Side-chain edits in a minibinder against enamine deaminase RidA

An arginine stood out on a helix of the target, enamine deaminase RidA from Halobacteria, where it met both aromatic and acidic side chains of a 79-residue minibinder. The site extended from that helix to a neighbouring acidic loop and strand. All structures and outcomes described here were computed, and none was measured in an experiment.

Target sequence: MVESNVSRRNEPGESQEDPGTDRSRPSSAGCRQRESTASTGAFGQRIGRSDLVFLEGILPAADGRVGDEPIERQTERCLDRLEEVLAGYGLGLEDLVRVRVAMTDLDAESRRQVDDAYAERFDCEFPPRTVEGVCELPGDARIQLEAIAADE

Starting binder sequence: SKYLQQKYYGKFDEEMDEFQKNKGKLTGKEQAEQSHILYDILEKLFKKIDEEGISLEEANKLIQKALDEFFEKLEKEVN

Co-folded model of the target and the binder:
Amino acid sequence: MVESNVSRRNEPGESQEDPGTDRSRPSSAGCRQRESTASTGAFGQRIGRSDLVFLEGILPAADGRVGDEPIERQTERCLDRLEEVLAGYGLGLEDLVRVRVAMTDLDAESRRQVDDAYAERFDCEFPPRTVEGVCELPGDARIQLEAIAADE
Amino acid sequence: SKYLQQKYYGKFDEEMDEFQKNKGKLTGKEQAEQSHILYDILEKLFKKIDEEGISLEEANKLIQKALDEFFEKLEKEVN
């Protein structure tokens, strides 16, 4: 938490931007921008000056019934709803820094379908994700998302 | 088996996240394409393990080797 105020640098002997940033100081000094979130894998690692938005329990349908749709379609619906909620914060899917995926079936076909739906929505790499198997989800859903986004 | 699926698909997710962080930046489509290749490899291995009665100890070695080779090849292709 202390780092929250160090970025307000007035510099006692030098401008703060260059000697300390040559090494991708948000980029590659093992430092703040990229590797810090990955080095711990935990939310408690503060890297930037971002507010975090925690999004819980994104199911494919708001009314709790998903019908017989294949998991690919259910994933598309979850991503649509996630994007809609993010838009309420002025954010988009590109602001996601982690997604937790719960699935009722972990077989290869289910995973292919989820990945296919993801590929249509993420032009760059998928946000870091974990996938866990669960016995059941509300409304007979086959997939549920939880997410963390960074509000820069 | 379901145990091996859960273990090794989860391990793939972890290693892909690590790969994207440290070594390569696949697009979403490229990541999905690579995932499909690995899922095909693992499905064939799971079938072989079941059909030949391969012990769990040997199965773990075979699957881990396949994962290691997959990422070694992927690293060479993107770097």

The arginine, target R111, lay against binder Y9 and Y39 and formed a salt bridge with binder D13. The turn between the binder's first two helices met the target loop around D123 to F126, and helix 2 continued past target D116, D115 and R112. Every edit was made in the binder, and residues numbered above 100 belong to the target. Each variant was built on the running best and compared with it, beginning with the starting design.

Variant 1. T27→H likely gave a far poorer binder than the running best. T27, in the loop just before helix 2, had only grazed target D123, C124 and E125. Histidine formed a hydrogen bond to the D123 backbone, but the binder shifted, losing the bonds from its D17 to the R129 backbone and from its G28 to the C124 backbone. The new bond apparently did not compensate.

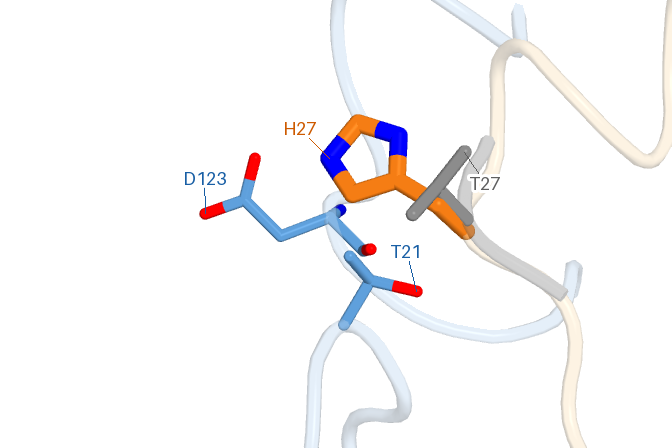
T27→H near target T21 and D123, with the old binder laid onto the new pose, the old side chain in gray, the new one in orange and target residues in blue. Here and below, any dashes link polar atoms that lie close in one sampled model; the description keeps to bonds found in a majority of the models.

Variant 2. With T27→M, the binder likely ranked below the running best. Methionine brushed target D123 and C124 and no longer reached E125, a difference too faint to explain the result. Threonine often caps the start of a helix, so it may have served the binder's own shape here.

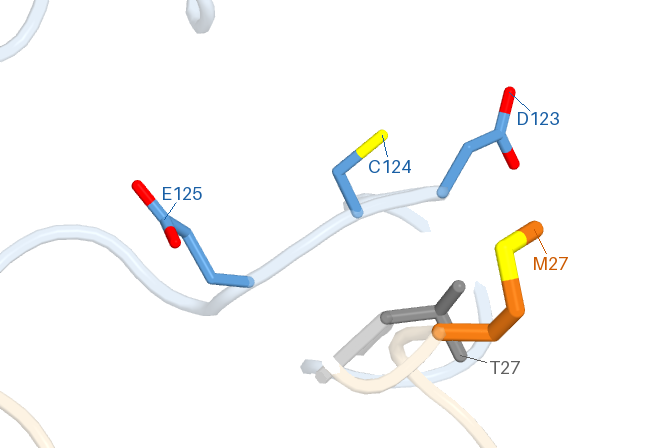
T27→M beside target D123, C124 and E125.

Variant 3. G28→Q, at the start of helix 2, was predicted to weaken binding greatly. Glycine had formed backbone-to-backbone hydrogen bonds with target D123 and C124, whereas the glutamine variant could not be placed reliably on the target. Such a close approach of the main chains probably left little room for a side chain.

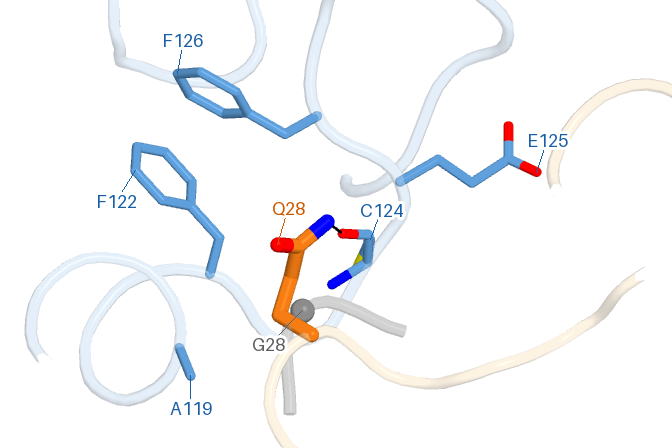
G28→Q with target A119, F122, C124, E125 and F126.

Variant 4. On this prediction, D13→Y made binding weaker. The helix 1 aspartate had formed a salt bridge with target R111. Tyrosine hydrogen-bonded to that arginine and rested on R129 and V131, but binder D17 lost its bond to the R129 backbone and binder Y39 its bond to R111. Extra packing seemed a poor exchange for the charge pair and the bonds around it.

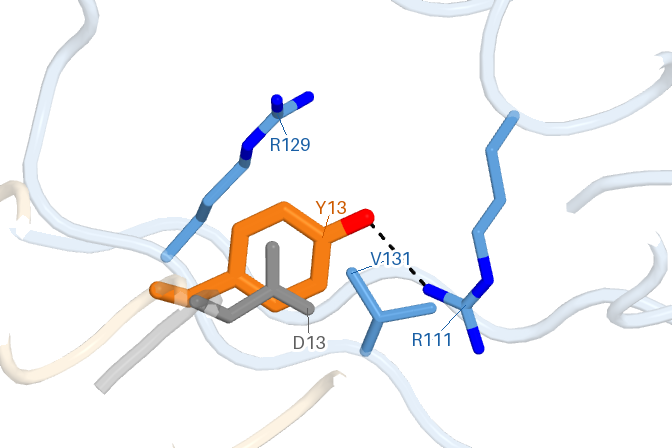
D13→Y among target R111, R129 and V131.

Variant 5. Put simply, G28→R was expected to make the binder stick much less tightly. In place of glycine's backbone pairing with target D123 and C124, no dependable bound arrangement emerged. A positive charge might seem suited to this acidic loop, but bulk probably mattered more, as with glutamine.

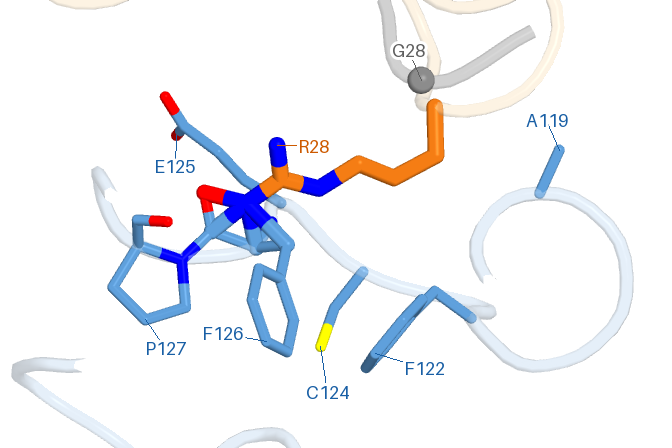
G28→R with target A119, F122 and C124 through P127.

Variant 6. D17→N likely gave a better binder than the running best, and the edit was carried forward. Both residues, on helix 1, lay against target P128 and hydrogen-bonded to the R129 backbone, so the contacts alone did not explain the gain. A neutral amide may be easier to bury against a main chain than a carboxylate, and it can donate hydrogen bonds as well as accept them.

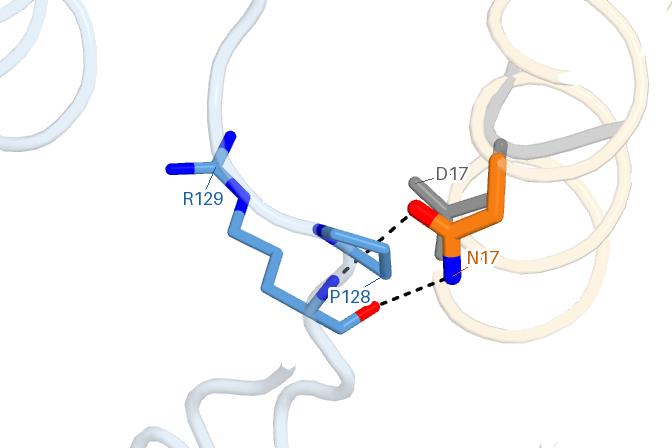
D17→N beside target P128 and R129.

Variant 7. With H36→R, the binder likely ranked below the running best. The helix 2 histidine had leaned on target R112 and hydrogen-bonded to D116. Arginine kept the packing and formed a salt bridge with D116, while binder Y39 gained contact with A108. However, the new positive charge sat close to R112, which lost its salt bridge to binder E43. Repulsion plausibly outweighed the gains.

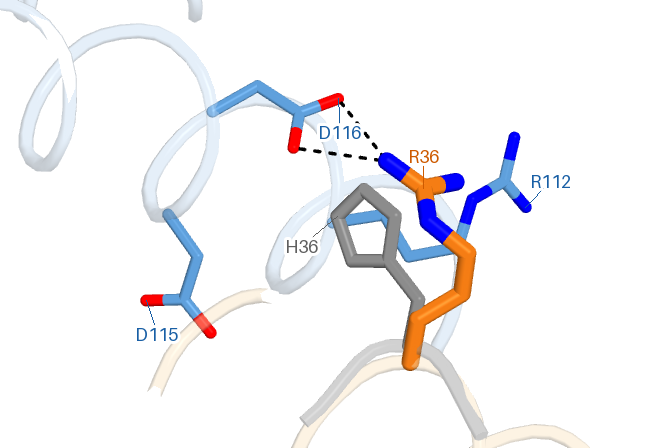
H36→R with target R112, D115 and D116.

Variant 8. Q20→R, late in helix 1, sharply weakened predicted binding. Glutamine had only skimmed target E125 in the running best. Arginine formed a salt bridge with it and a hydrogen bond to the F126 backbone. The binder also moved, bringing its Q5 onto L106 and breaking the bond from its N17 to the R129 backbone. Accommodating the long side chain appeared to spoil the fit along the target strand.

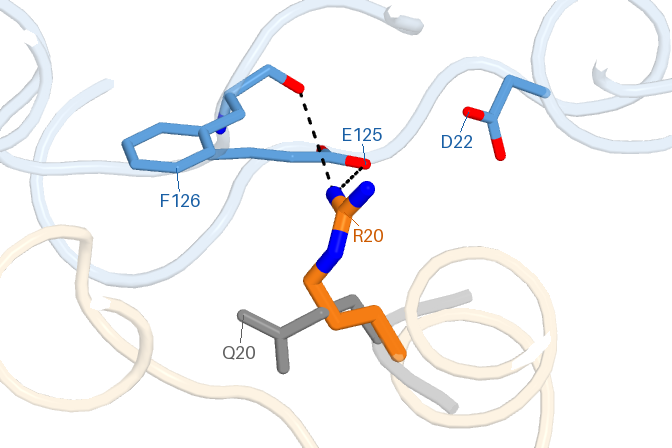
Q20→R near target D22, E125 and F126, with the old binder laid onto the new pose.

Variant 9. As modelled, D13→N made binding much weaker. Aspartate had paired with target R111 and packed against V131, while asparagine scarcely reached either. Binder Y39 also lost its hydrogen bond to R111. Because aspartate and asparagine are nearly the same size, the result pointed to the negative charge as the important feature at position 13.

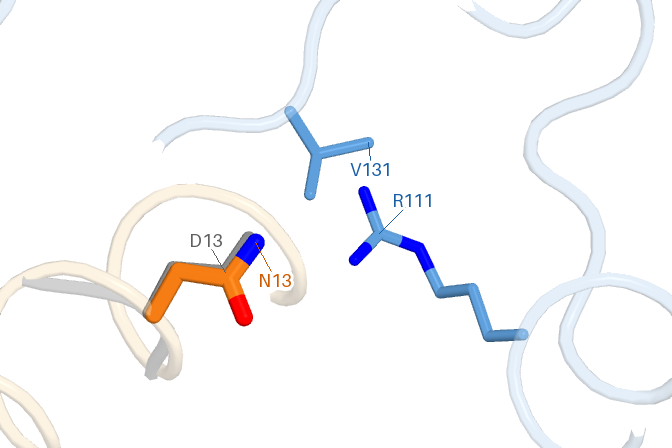
D13→N near target R111 and V131, with the old binder laid onto the new pose.

Variant 10. Together, S35→N and L42→F were expected to make the binder stick more tightly, and both helix 2 edits were kept. Serine had hardly reached target D115, whereas the longer asparagine hydrogen-bonded to it. Neither residue at position 42 made lasting contact with the target, and binder Y9 lost its packing against A108. The new bond was a plausible source of the gain, although phenylalanine could have contributed within the binder.

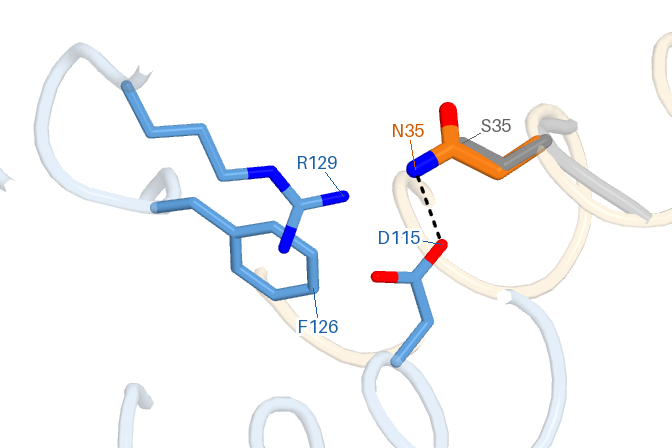
S35→N with target D115, F126 and R129.

Variant 11. T27→Y likely gave a poorer binder than the running best. Tyrosine replaced threonine's glancing contacts with packing against target C124. The binder repositioned, and its K25 came to rest on E125 as its Q20 lost that contact. Histidine, methionine and tyrosine had all fared worse than threonine, suggesting that this turn preferred the small residue.

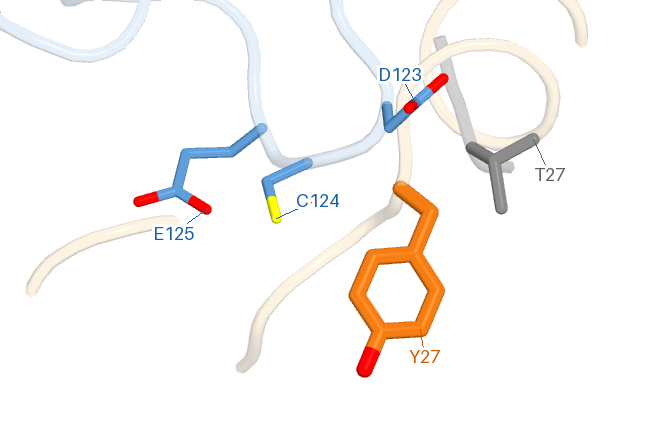
T27→Y beside target D123, C124 and E125.

Variant 12. With G10→S and N35→S, the binder likely ranked below the running best. Position 10, in helix 1, had no persistent target contact before or after. Serine at 35 gave up the hydrogen bond to target D115, and the contacts of binder Q20 with E125 and binder G28 with the D123 backbone also disappeared. This was consistent with a useful role for N35, but the accompanying edit prevented a firm assignment.

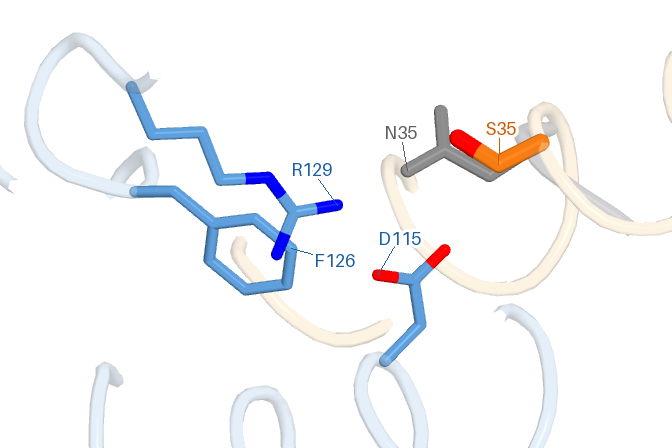
N35→S with target D115, F126 and R129.

Variant 13. N17→L, in helix 1, was predicted to weaken binding. Leucine still lay against target P128, but it could not reproduce asparagine's hydrogen bond to the R129 backbone, and the binder shifted. Removing the original charge was apparently not enough, since the position also seemed to need a polar group.

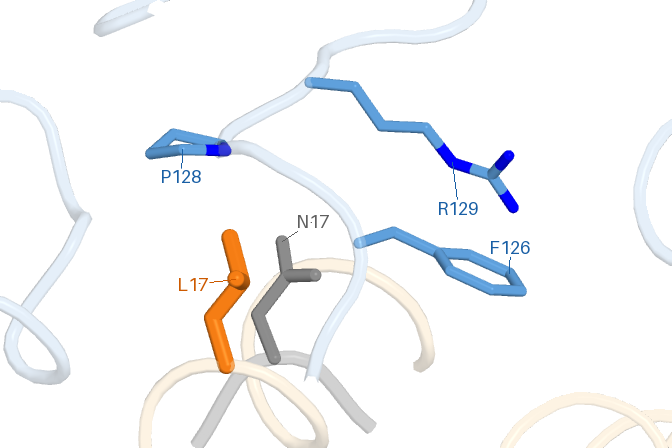
N17→L beside target F126, P128 and R129.

Variant 14. On this prediction, Y9→D made binding far weaker. The helix 1 tyrosine had lain against target R111, while aspartate touched L106 instead. In the altered pose, binder D13 gained a salt bridge with R129 and binder K25 packed against E125. These additions apparently could not replace an aromatic ring against the arginine.

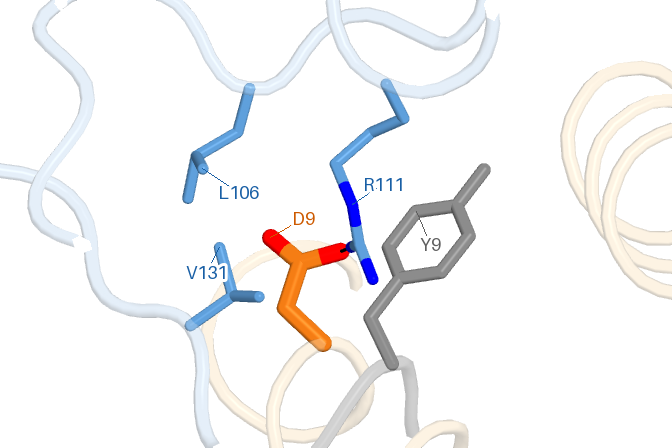
Y9→D near target L106, R111 and V131, with the old binder laid onto the new pose.

Variant 15. Put simply, E43→H made the modelled binder stick less tightly. The helix 2 glutamate had rested on target A108 and formed a salt bridge with R112. Histidine retained only a faint contact with A108. Lacking a negative charge, it was probably a poorer partner for this basic part of the site.

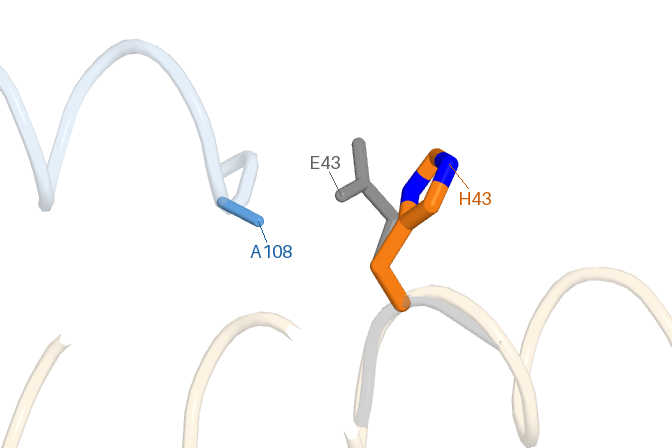
E43→H near target A108, with the old binder laid onto the new pose.

Variant 16. Q31→F likely gave a far poorer binder than the running best. Glutamine, early in helix 2, had packed against target F126 and hydrogen-bonded to its backbone. Phenylalanine contacted F126 and R129 without that bond, and the binder moved. Its Y9 gained packing against L106, D107 and A108, but its Q20 left E125 and its G28 lost the backbone bonds to D123 and C124. The ring seemed to disrupt the close fit with the target loop.

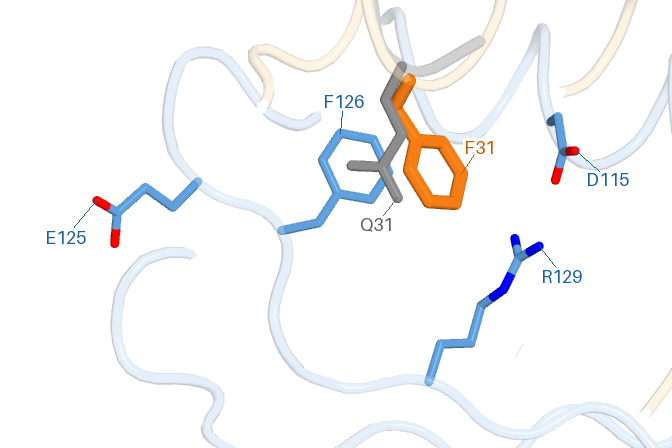
Q31→F among target D115, E125, F126 and R129.

Variant 17. With G28→L, the binder likely ranked far below the running best. Glycine's backbone had bonded to those of target F122, D123 and C124. Leucine instead pressed against A119, F122 and F126 in a changed pose, while binder Q20 lost contact with E125 and binder Q31 lost its bond to the F126 backbone. Polar, charged and hydrophobic replacements had all fared badly, which supported a lack of space as the cause.

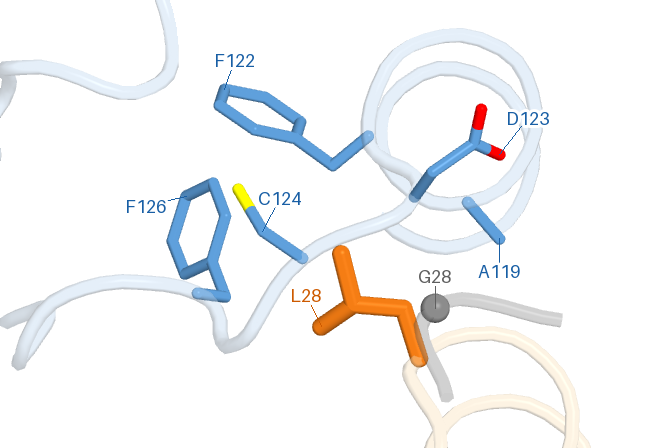
G28→L with target A119, F122, D123, C124 and F126.

Variant 18. Q20→N, late in helix 1, was predicted to strengthen binding and was carried forward. The shorter amide still lay against target E125, but the binder settled differently. Its loop residue K23 now packed against E125 and hydrogen-bonded to the E125 and F126 backbones, although its G28 lost the bond to C124. The benefit probably came indirectly, through this new fit between the loops.

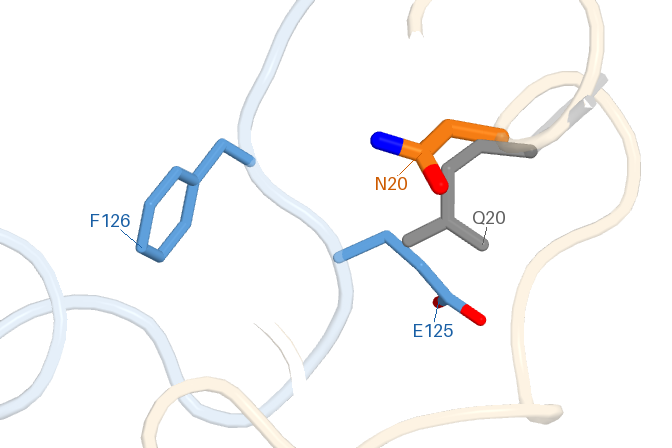
Q20→N beside target E125 and F126.

Variant 19. As computed, Y9→A with N22→M made binding much weaker. Binder Y9 had rested on target R111, and binder N22, in the loop, had only brushed E125. The variant yielded no trustworthy pose from which to read new contacts. Loss of the ring was a reasonable suspect given the Y9→D result, but the two edits were not separated.

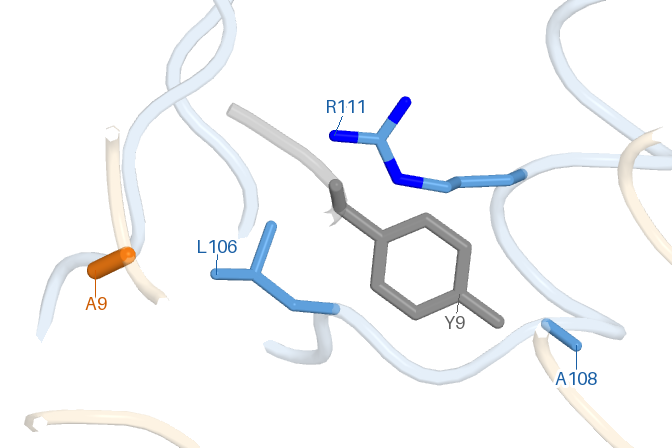
Y9→A near target L106, A108 and R111, with the variant laid onto the earlier design's pose.

The best design overall was variant 18, which carried D17→N, Q20→N, S35→N and L42→F. Its predicted binding ranked far above that of the starting design, and its interface was modelled with confidence.

Final binder sequence: SKYLQQKYYGKFDEEMNEFNKNKGKLTGKEQAEQNHILYDIFEKLFKKIDEEGISLEEANKLIQKALDEFFEKLEKEVN

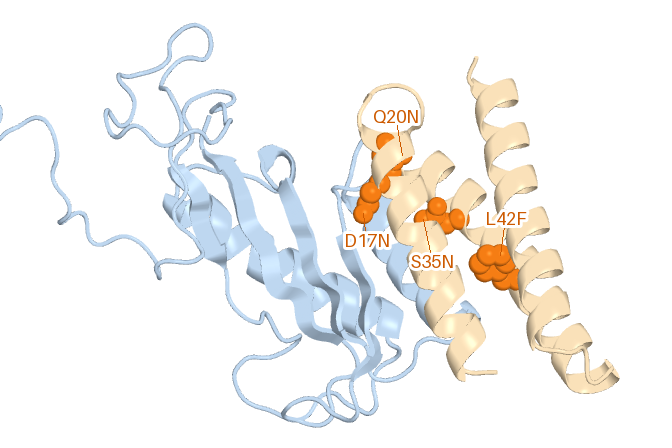
The whole final complex, with the target in pale blue, the binder in pale orange and the side chains that differ from the start as orange spheres.

Along the target helix, the predictions favoured acidic and aromatic partners for the arginines. Target R111 took a carboxylate at binder position 13 and tyrosine rings at 9 and 39, while R112 paired with binder D40 and E43, although Y39 and D40 were never varied. Target D115 and D116 accepted hydrogen bonds from binder N35 and H36, with the benefit of N35 seen only alongside F42.

Along the target loop and strand, the predictions favoured small residues and neutral amides in the binder: asparagine at 17 for the R129 backbone, asparagine at 20 beside E125, threonine at 27, glycine at 28 for main-chain pairing, and glutamine at 31 against F126. They argued against bulky replacements at 27, 28 and 31, arginine at 20 or 36, and removal of the ring at 9, the polar group at 17 or the negative charge at 13 or 43. A new local contact often came with weaker predicted binding when existing hydrogen bonds or salt bridges were lost in exchange.